# Computed effects of interface edits in a nanobody against a STAS-like domain-containing protein

Target, the STAS-like domain-containing protein from Conexibacter: MGVSTTHTTIRPADLFGPVLVGRDEAADLRRDVEQRVEAGERVVFDFSGVVALAPSFADELLAKLPPHALDGGKVAVEHLDRSSSGLVEMAISRRR

Starting nanobody, the first reference: QVQLQESGGGLVQPGGSLRLSCAASGSPISDKLVGWYRQAPGKQREPVAISPREGKPWYAEPVKGRFTISRDNAQNKVYLQMNSLKPEDTAVYYCWLFDPSRDPTSWGQGTQVTVSS

The two are predicted to dock like this:
């Protein structure tokens, strides 16, 4: 009775601090996540500890993910506050 | 268009207190996140305390219980009460404002805090 599916939780505040504004950092992380998803992993972004999320960071990290990653449930997002969730939804909506 | 001006820095002995003030002009702070960063010599600028529009402030671990951020939306001011100061608190302290509608961050010019015998 083993678990064969790899599951990764990424906490951006642990990587970049509580203020997420760097577009280059977001792009690097997105590329890593894309590779993990293509390898069959599930990824959860845990936004605990984030107090400010720039629209450009959200766009680069989340809105540029391929649709099969987000809509297919391979990438999930947890612990976003309401305003950040709306910003993320808007950024994704603009790319579809 | 937001301009931030810090004041209240200075030289203080270990264990002492200082209160930093930041006056904002050009835009109200009431709908913004505001806070304080610091930069010690040879180190990168790091966040110290952040006040959301509503809810609990965020504090960096080394300052929890010693520093208190507050805001006065009516006077467009942000404050940092610093108690039980230690030599490692020595840094230039910058007022900071996060406004996603205007290039996400604005900075003040900084005020020096020196904690030394």
């Amino acid at each position: 009775m083993g678990v064969s599916t790899t599951h990764t939780t990424i906490r951006p505040a642990d990587l970049f601090g509580p203020v997420l504004v760097g577009r280059d950092e977001a792009a690097d992380l997105r590329r890593d996540v894309e590779q993990r998803v293509e390898a069959g992993e599930r990824v959860v972004f845990d936004f605990s500890g984030v107090v400010a999320l720039a629209p450009s960071f959200a766009d680069e990290l989340l809105a540029k993910l391929p649709p099969h990653a987000l809509d297919g449930g391979k990438v999930a997002v947890e612990h976003l506050d309401r305003s950040s969730s709306g910003l993320v939804e808007m950024a994704i909506s603009r790319r579809r | 268009q937001v301009q931030l001006q810090e004041s209240g820095g200075g030289l203080v002995q270990p264990g002492g207190s200082l209160r930093l003030s930041c006056a904002a002009s050009g835009s109200p702070i009431s709908d913004k996140l505001v806070g304080w960063y610091r930069q010690a010599p040879g180190k990168q600028r790091e966040p110290v305390a952040i006040s959301p529009r509503e809810g609990k402030p965020w504090y960096a671990e080394p300052v929890k219980g010693r520093f208190t951020i507050s805001r006065d939306n009516a006077q467009n001011k942000v404050y940092l009460q610093m108690n039980s100061l230690k030599p490692e608190d020595t840094a230039v302290y910058y007022c900071w404002l996060f406004d996603p509608s205007r290039d996400p961050t604005s900075w003040g010019q900084g005020t020096q805090v020196t904690v030394s015998s």

All structures and binding effects reported here were computed; none was measured. Residues are numbered sequentially along each chain, not by an antibody scheme.

## L33Q and P104F

Binding of the nanobody to the target, given L33Q and P104F, was predicted to drop. In the reference, Leu33 in CDR1 lay against the target's Ala52, while Pro104 in CDR3 had no lasting contact with the target. The edits put a polar amide at 33 and a large aromatic ring at 104. The model of the mutant was too uncertain to show where either new side chain went, and because the edits came together, neither could be blamed alone. The starting nanobody remained the reference.

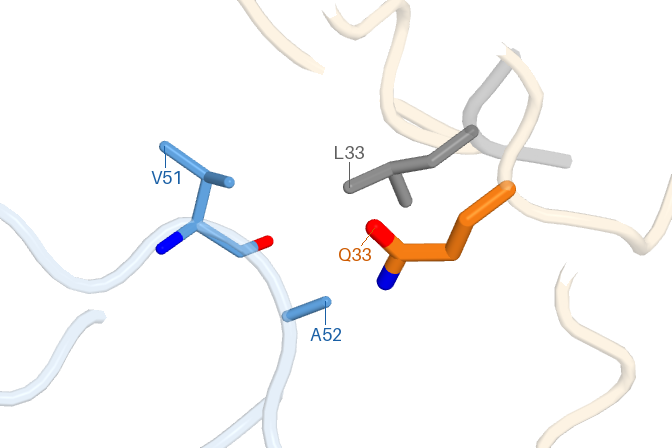
Close-up of L33Q near the target's Val51 and Ala52, with the old side chain in gray, the new one in orange and the target's residues in blue. These views use one predicted model apiece and draw its polar contacts as dashes; only those that persist from model to model count as bonds in the text.

## I50F and W58A

In the I50F/W58A mutant, recognition of the target was predicted to be far poorer than in the reference. Both positions are in CDR2. Ile50 had rested on the target's Val51, and Trp58 had covered Pro18 and Val51. No reliable placement emerged for Phe50 or Ala58. Ala58 has almost none of the surface of Trp58, which probably left the hydrophobic patch at Pro18 and Val51 poorly covered, although the contribution of Phe50 could not be separated. Neither edit was kept.

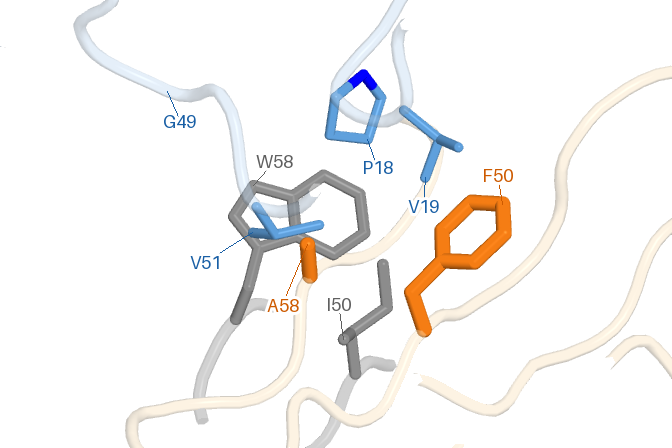
Close-up of I50F and W58A with the target's Pro18, Val19, Gly49 and Val51.

## I50V and W58Y

The I50V/W58Y mutant was predicted to show much weaker binding than the reference. These were the same two CDR2 positions, now with milder replacements: Val50 is one methylene shorter than Ile50, and Tyr58 keeps an aromatic ring but is smaller than Trp58 and carries a hydroxyl. The reference contacts with the target's Pro18 and Val51 could not be traced in the mutant, whose modelled interface was unsettled. The smaller, more polar ring may have suited this apolar patch less well, but the pair did not show which edit mattered. The reference was unchanged.

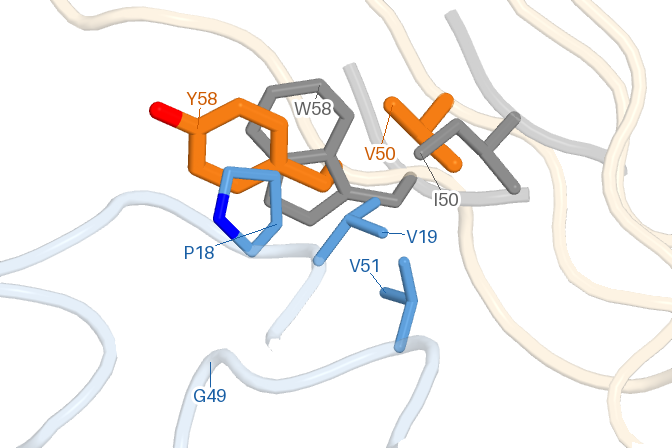
Close-up of I50V and W58Y with the target's Pro18, Val19, Gly49 and Val51.

## L33H

L33H in the nanobody, when compared with the reference, was predicted to produce tighter binding. His33 in CDR1 kept the contact that Leu33 had made with the target's Ala52, so the direct contact did not distinguish the two side chains. Elsewhere, the nanobody's Ile50 gained a contact with the target's Pro18, which may have contributed to the improvement. L33H was carried forward, and the nanobody with His33 became the reference.

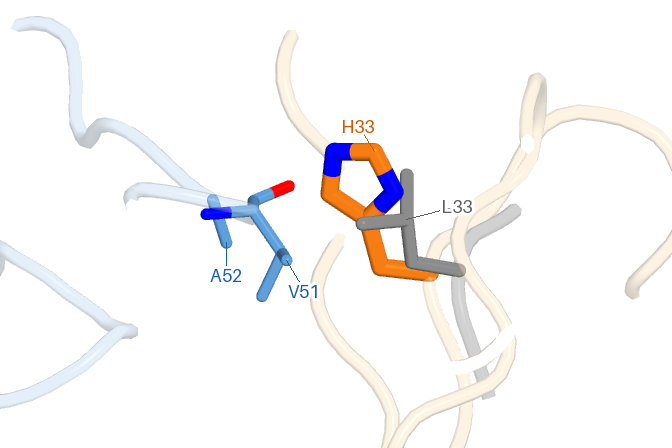
Close-up of L33H beside the target's Val51 and Ala52.

## W58I

With W58I made, the nanobody was expected to bind the target far worse. In the reference, Trp58 in CDR2 spanned the target's Pro18 and Val51. Ile58 is also hydrophobic, but it is smaller and has no aromatic ring, and its position in the mutant could not be modelled with confidence. Since this edit was made alone, the predicted loss belonged to position 58 itself. It suggested that hydrophobic character without the broad surface of Trp was not enough. Trp58 was retained.

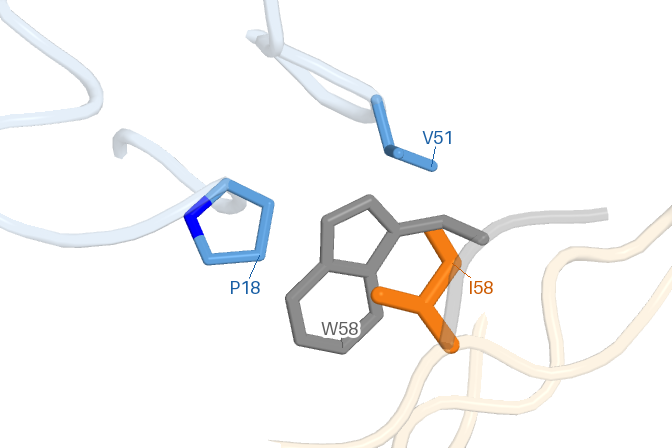
Close-up of W58I with the target's Pro18 and Val51.

## H33I

Binding of the nanobody to the target, given H33I, was predicted to stay about level. Ile33 in CDR1 touched the target's Ala52, just as His33 had. The nanobody's Arg53 also gained a hydrogen bond to the target's Ser83, yet no clear overall benefit accompanied it. The preserved contact with Ala52 probably explains why the exchange of a polar ring for an aliphatic chain cost so little. With no predicted gain, the edit was not adopted and His33 stayed in the reference.

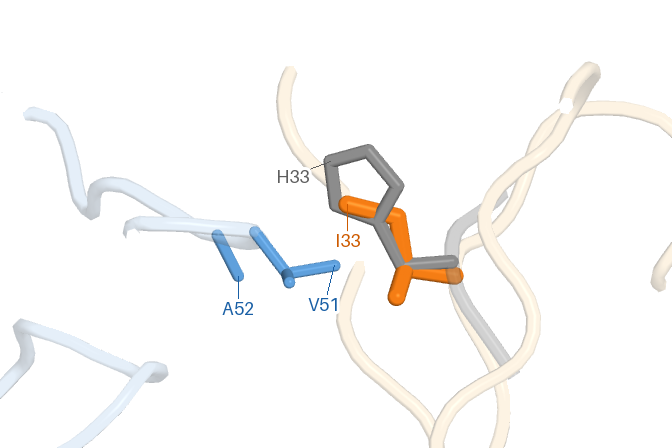
Close-up of H33I beside the target's Val51 and Ala52.

## W58E

In the W58E mutant, recognition of the target was predicted to be far poorer than in the reference. The edit replaced the large aromatic side chain of Trp58 in CDR2, which contacted the target's Pro18 and Val51, with a shorter, negatively charged one. The resulting complex could not be modelled dependably, so no new contact could be assigned to Glu58. A charge facing two apolar residues, together with the lost aromatic surface, is a likely reason for the decline. The reference kept Trp58.

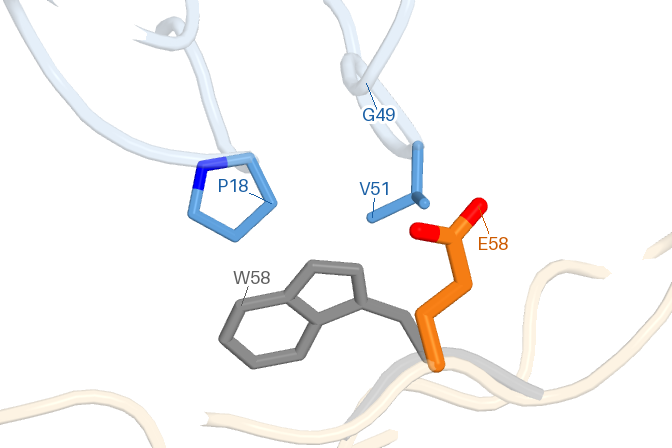
Close-up of W58E, laid onto the earlier design's pose, with the target's Pro18, Gly49 and Val51.

## D103W

The D103W mutant was predicted to show much weaker binding than the reference. Asp103 in CDR3 had sat against the target's Ser56 and formed a hydrogen bond with it. Trp103 is far larger and lacks the carboxylate, and its place at the interface was not resolved. Losing a small, charged hydrogen-bonding group beside a polar serine probably cost more than any new aromatic surface could return. Asp103 was retained.

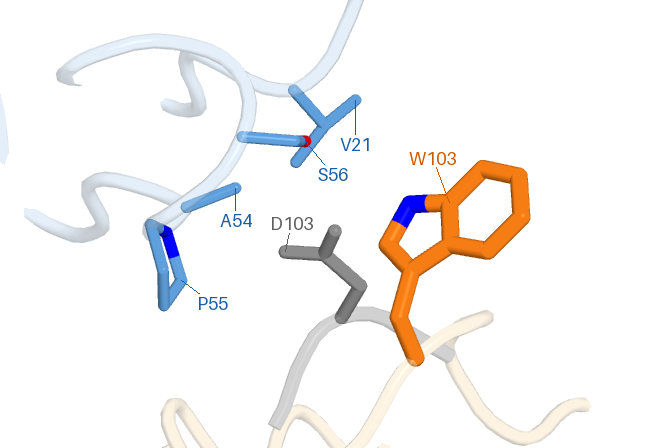
Close-up of D103W, laid onto the earlier design's pose, with the target's Val21, Ala54, Pro55 and Ser56.

## W58F

W58F in the nanobody, when compared with the reference, was predicted to produce far looser binding. This was the closest apolar aromatic substitute for Trp58 in CDR2, yet the mutant gave no trustworthy arrangement in which Phe58 replaced the contacts with the target's Pro18 and Val51. Phe has a single ring where Trp has two fused ones, so aromaticity alone was probably insufficient, and the greater breadth of Trp appeared to matter. The edit was discarded.

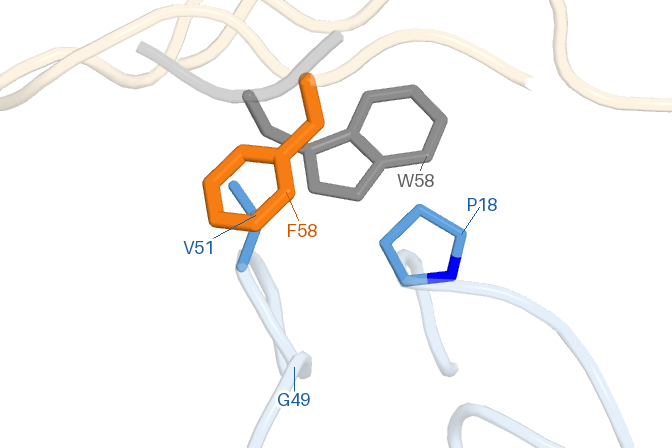
Close-up of W58F with the target's Pro18, Gly49 and Val51.

## H33D

With H33D made, the nanobody was expected to bind the target far worse. His33 in CDR1 had touched the target's Ala52. Asp33 is smaller and negatively charged, and the model did not settle on a position for it. Placing that charge next to a small apolar residue was probably unfavorable, whereas the neutral Ile33 had been tolerated at the same position. His33 remained in the reference.

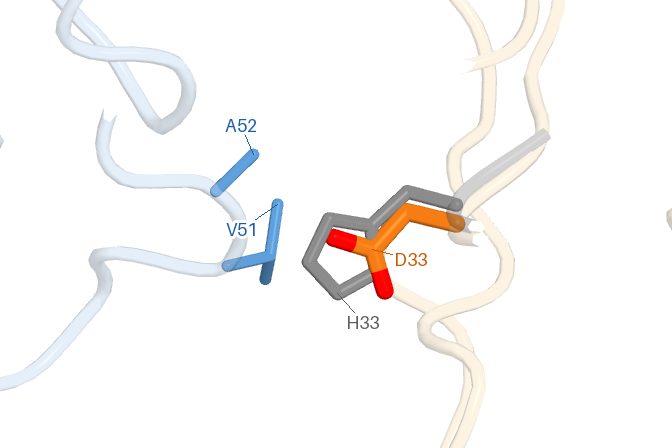
Close-up of H33D, laid onto the earlier design's pose, with the target's Val51 and Ala52.

## R102Y and D103P

Binding of the nanobody to the target, given R102Y and D103P, was predicted to drop sharply. Both residues are in CDR3. Arg102 had no lasting contact with the target, whereas Asp103 contacted Ser56 and hydrogen-bonded to it. The side chain of Pro103 cannot form such a bond, which probably contributed to the loss, in keeping with the poor prediction for D103W. The effect of Tyr102 was not isolated, and neither new residue could be placed reliably. Both edits were dropped.

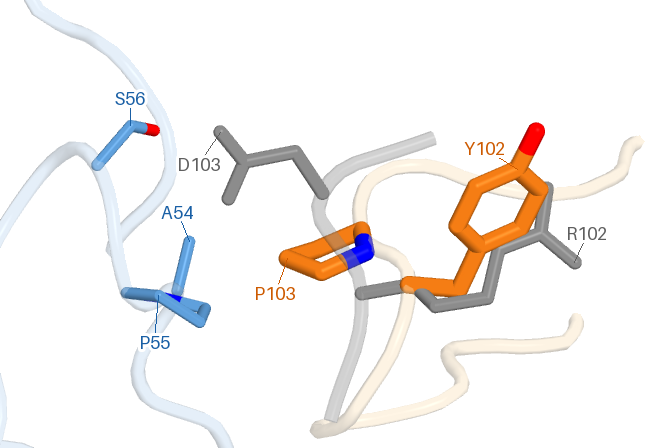
Close-up of R102Y and D103P, laid onto the earlier design's pose, with the target's Ala54, Pro55 and Ser56.

## P100W

In the P100W mutant, recognition of the target was predicted to be far poorer than in the reference. Pro100 in CDR3 had made only marginal contact with the target's Pro55 and Leu87. Trp100 offered much more hydrophobic surface, but the modelled complex was too uncertain to show it being used. The side chain was perhaps simply too bulky for this part of the interface. Pro100 was kept.

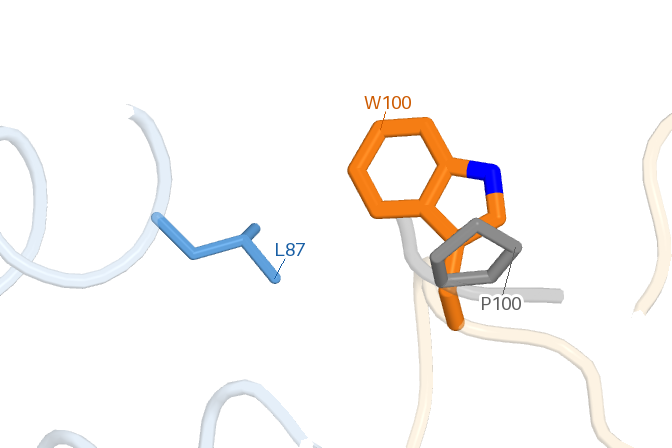
Close-up of P100W with the target's Leu87.

## F98L

The F98L mutant was predicted to show stronger binding than the reference. Phe98 in CDR3 had contacted the target's Val21, Ala52, Leu53 and Ala54; Leu98 kept all of these except Leu53. At the same time, the nanobody's Ile50 lost its contact with the target's Pro18 and gained one with Val19. Leu is smaller than Phe but still hydrophobic, which probably suited this apolar stretch, although the contacts did not clearly account for the improvement. F98L was carried forward, joining His33 in the new reference.

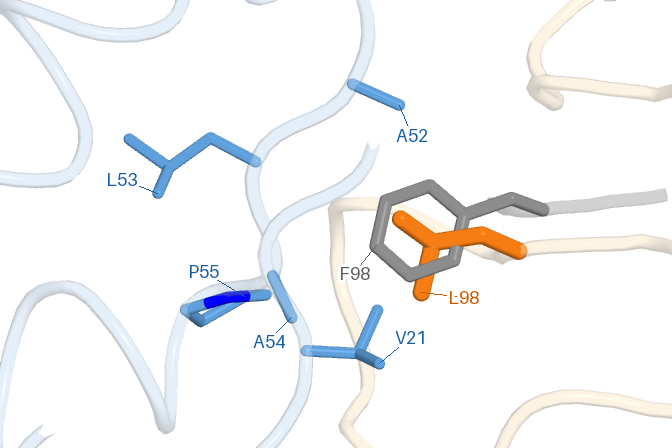
Close-up of F98L with the target's Val21, Ala52, Leu53, Ala54 and Pro55.

## P100V and P104E

P100V and P104E in the nanobody, when compared with the reference, were predicted to produce far tighter binding. Both positions are in CDR3. Val100 turned the marginal contact of Pro100 with the target's Pro55 and Leu87 into a firm one, while residue 104 had no lasting contact with the target either before or after the edit. The fuller hydrophobic contact of Val100 may have helped, but the edits were not tested separately, so the gain belongs to the pair. Both were carried forward into the new reference.

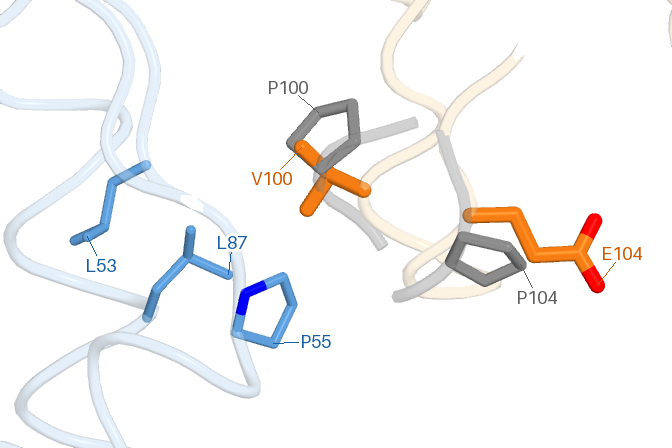
Close-up of P100V and P104E with the target's Leu53, Pro55 and Leu87.

## H33V

With H33V made, the nanobody was expected to bind the target far worse. Val33 in CDR1 still touched the target's Ala52, as His33 had, so the contacts did not explain the size of the loss. Nor was it obvious from general chemistry, since the similar Ile33 had been predicted to be about neutral, albeit in an earlier reference. His33 was retained.

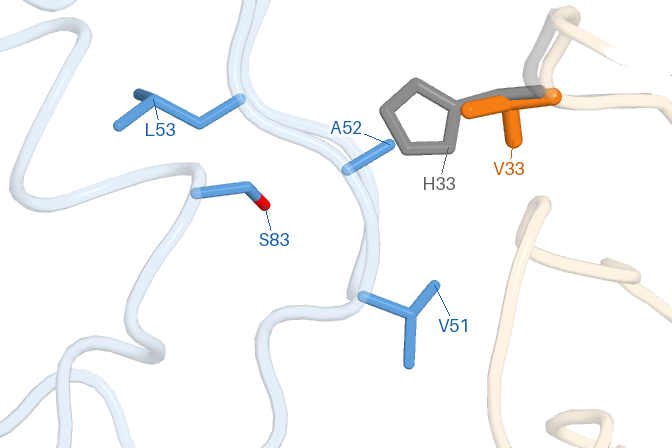
Close-up of H33V with the target's Val51, Ala52, Leu53 and Ser83.

## I50V

Binding of the nanobody to the target, given I50V, was predicted to stay about level. Ile50 in CDR2 had contacted the target's Val19 and Val51; Val50 kept Val51 but lost Val19. The shorter side chain probably preserved enough hydrophobic contact to offset that loss. The edit offered no clear gain, and Ile50 stayed in the reference.

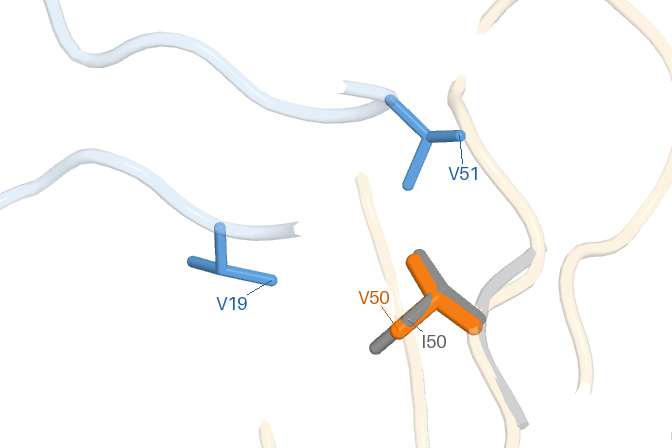
Close-up of I50V with the target's Val19 and Val51.

## R53S

In the R53S mutant, recognition of the target was predicted to be about equal to that of the reference. Arg53 in CDR2 had only grazed the target's Ser83 and Leu87, and the much shorter Ser53 made no lasting contact. So slight an interaction probably contributed little to the predicted binding. The edit was not adopted, and Arg53 remained.

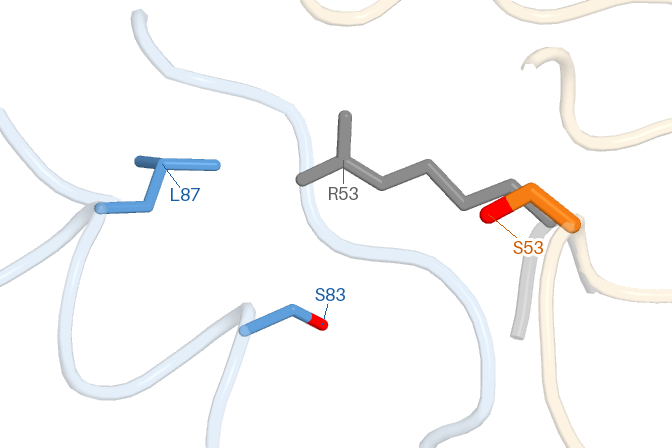
Close-up of R53S with the target's Ser83 and Leu87.

## Final design

The best design overall was the last reference, which carried L33H, F98L, P100V and P104E. It was predicted to bind far better than the starting nanobody, through a confidently modelled interface.

Final nanobody: QVQLQESGGGLVQPGGSLRLSCAASGSPISDKHVGWYRQAPGKQREPVAISPREGKPWYAEPVKGRFTISRDNAQNKVYLQMNSLKPEDTAVYYCWLLDVSRDETSWGQGTQVTVSS

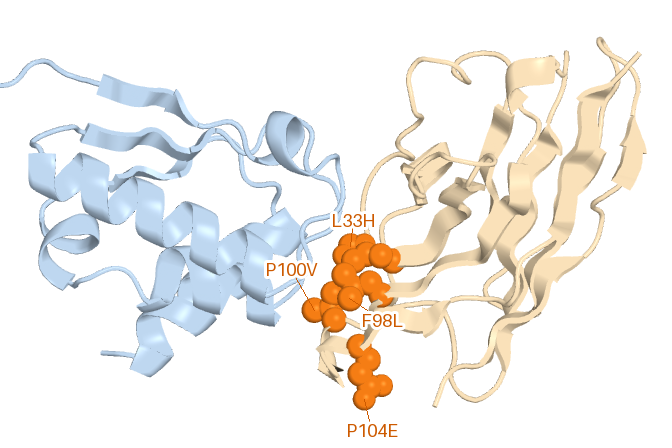
The whole final complex, with the target in pale blue, the nanobody in pale orange and the side chains that differ from the start as orange spheres.

## What this target wants from a binder

The predictions favored a largely hydrophobic interface with one well-placed polar anchor. Position 58 was the most demanding: Trp covered the target's Pro18 and Val51, and every replacement tried, whether smaller, aliphatic, aromatic or charged, was predicted to be far worse, though Ala and Tyr were tested only alongside edits at 50. Position 50 favored a medium aliphatic side chain, with Ile and Val about equal when compared alone.

In CDR3, the predictions favored Leu over Phe at 98, against the target's Val21 and Ala54. At 100, a compact hydrophobic residue appeared suitable: Val contacted Pro55 and Leu87, though its benefit was never separated from that of Glu104, while Trp was strongly disfavored. Asp103 was best kept, since in the final model it hydrogen-bonded to both the backbone and the side chain of the target's Ser56.

Position 33 was harder to generalize. His was favored over Leu, Ile was about equal to His, and Asp and Val were much worse, so contact with Ala52 alone did not predict success. Arg53 appeared dispensable. Pro47 and Trp96 contacted the target's Pro18 and Val19, respectively, but were never varied, so their importance remains untested.

Overall, the predictions advise against trimming Trp58, placing an acidic residue at 33 or 58, giving up the polar contact of Asp103, or adding a bulky ring at 100.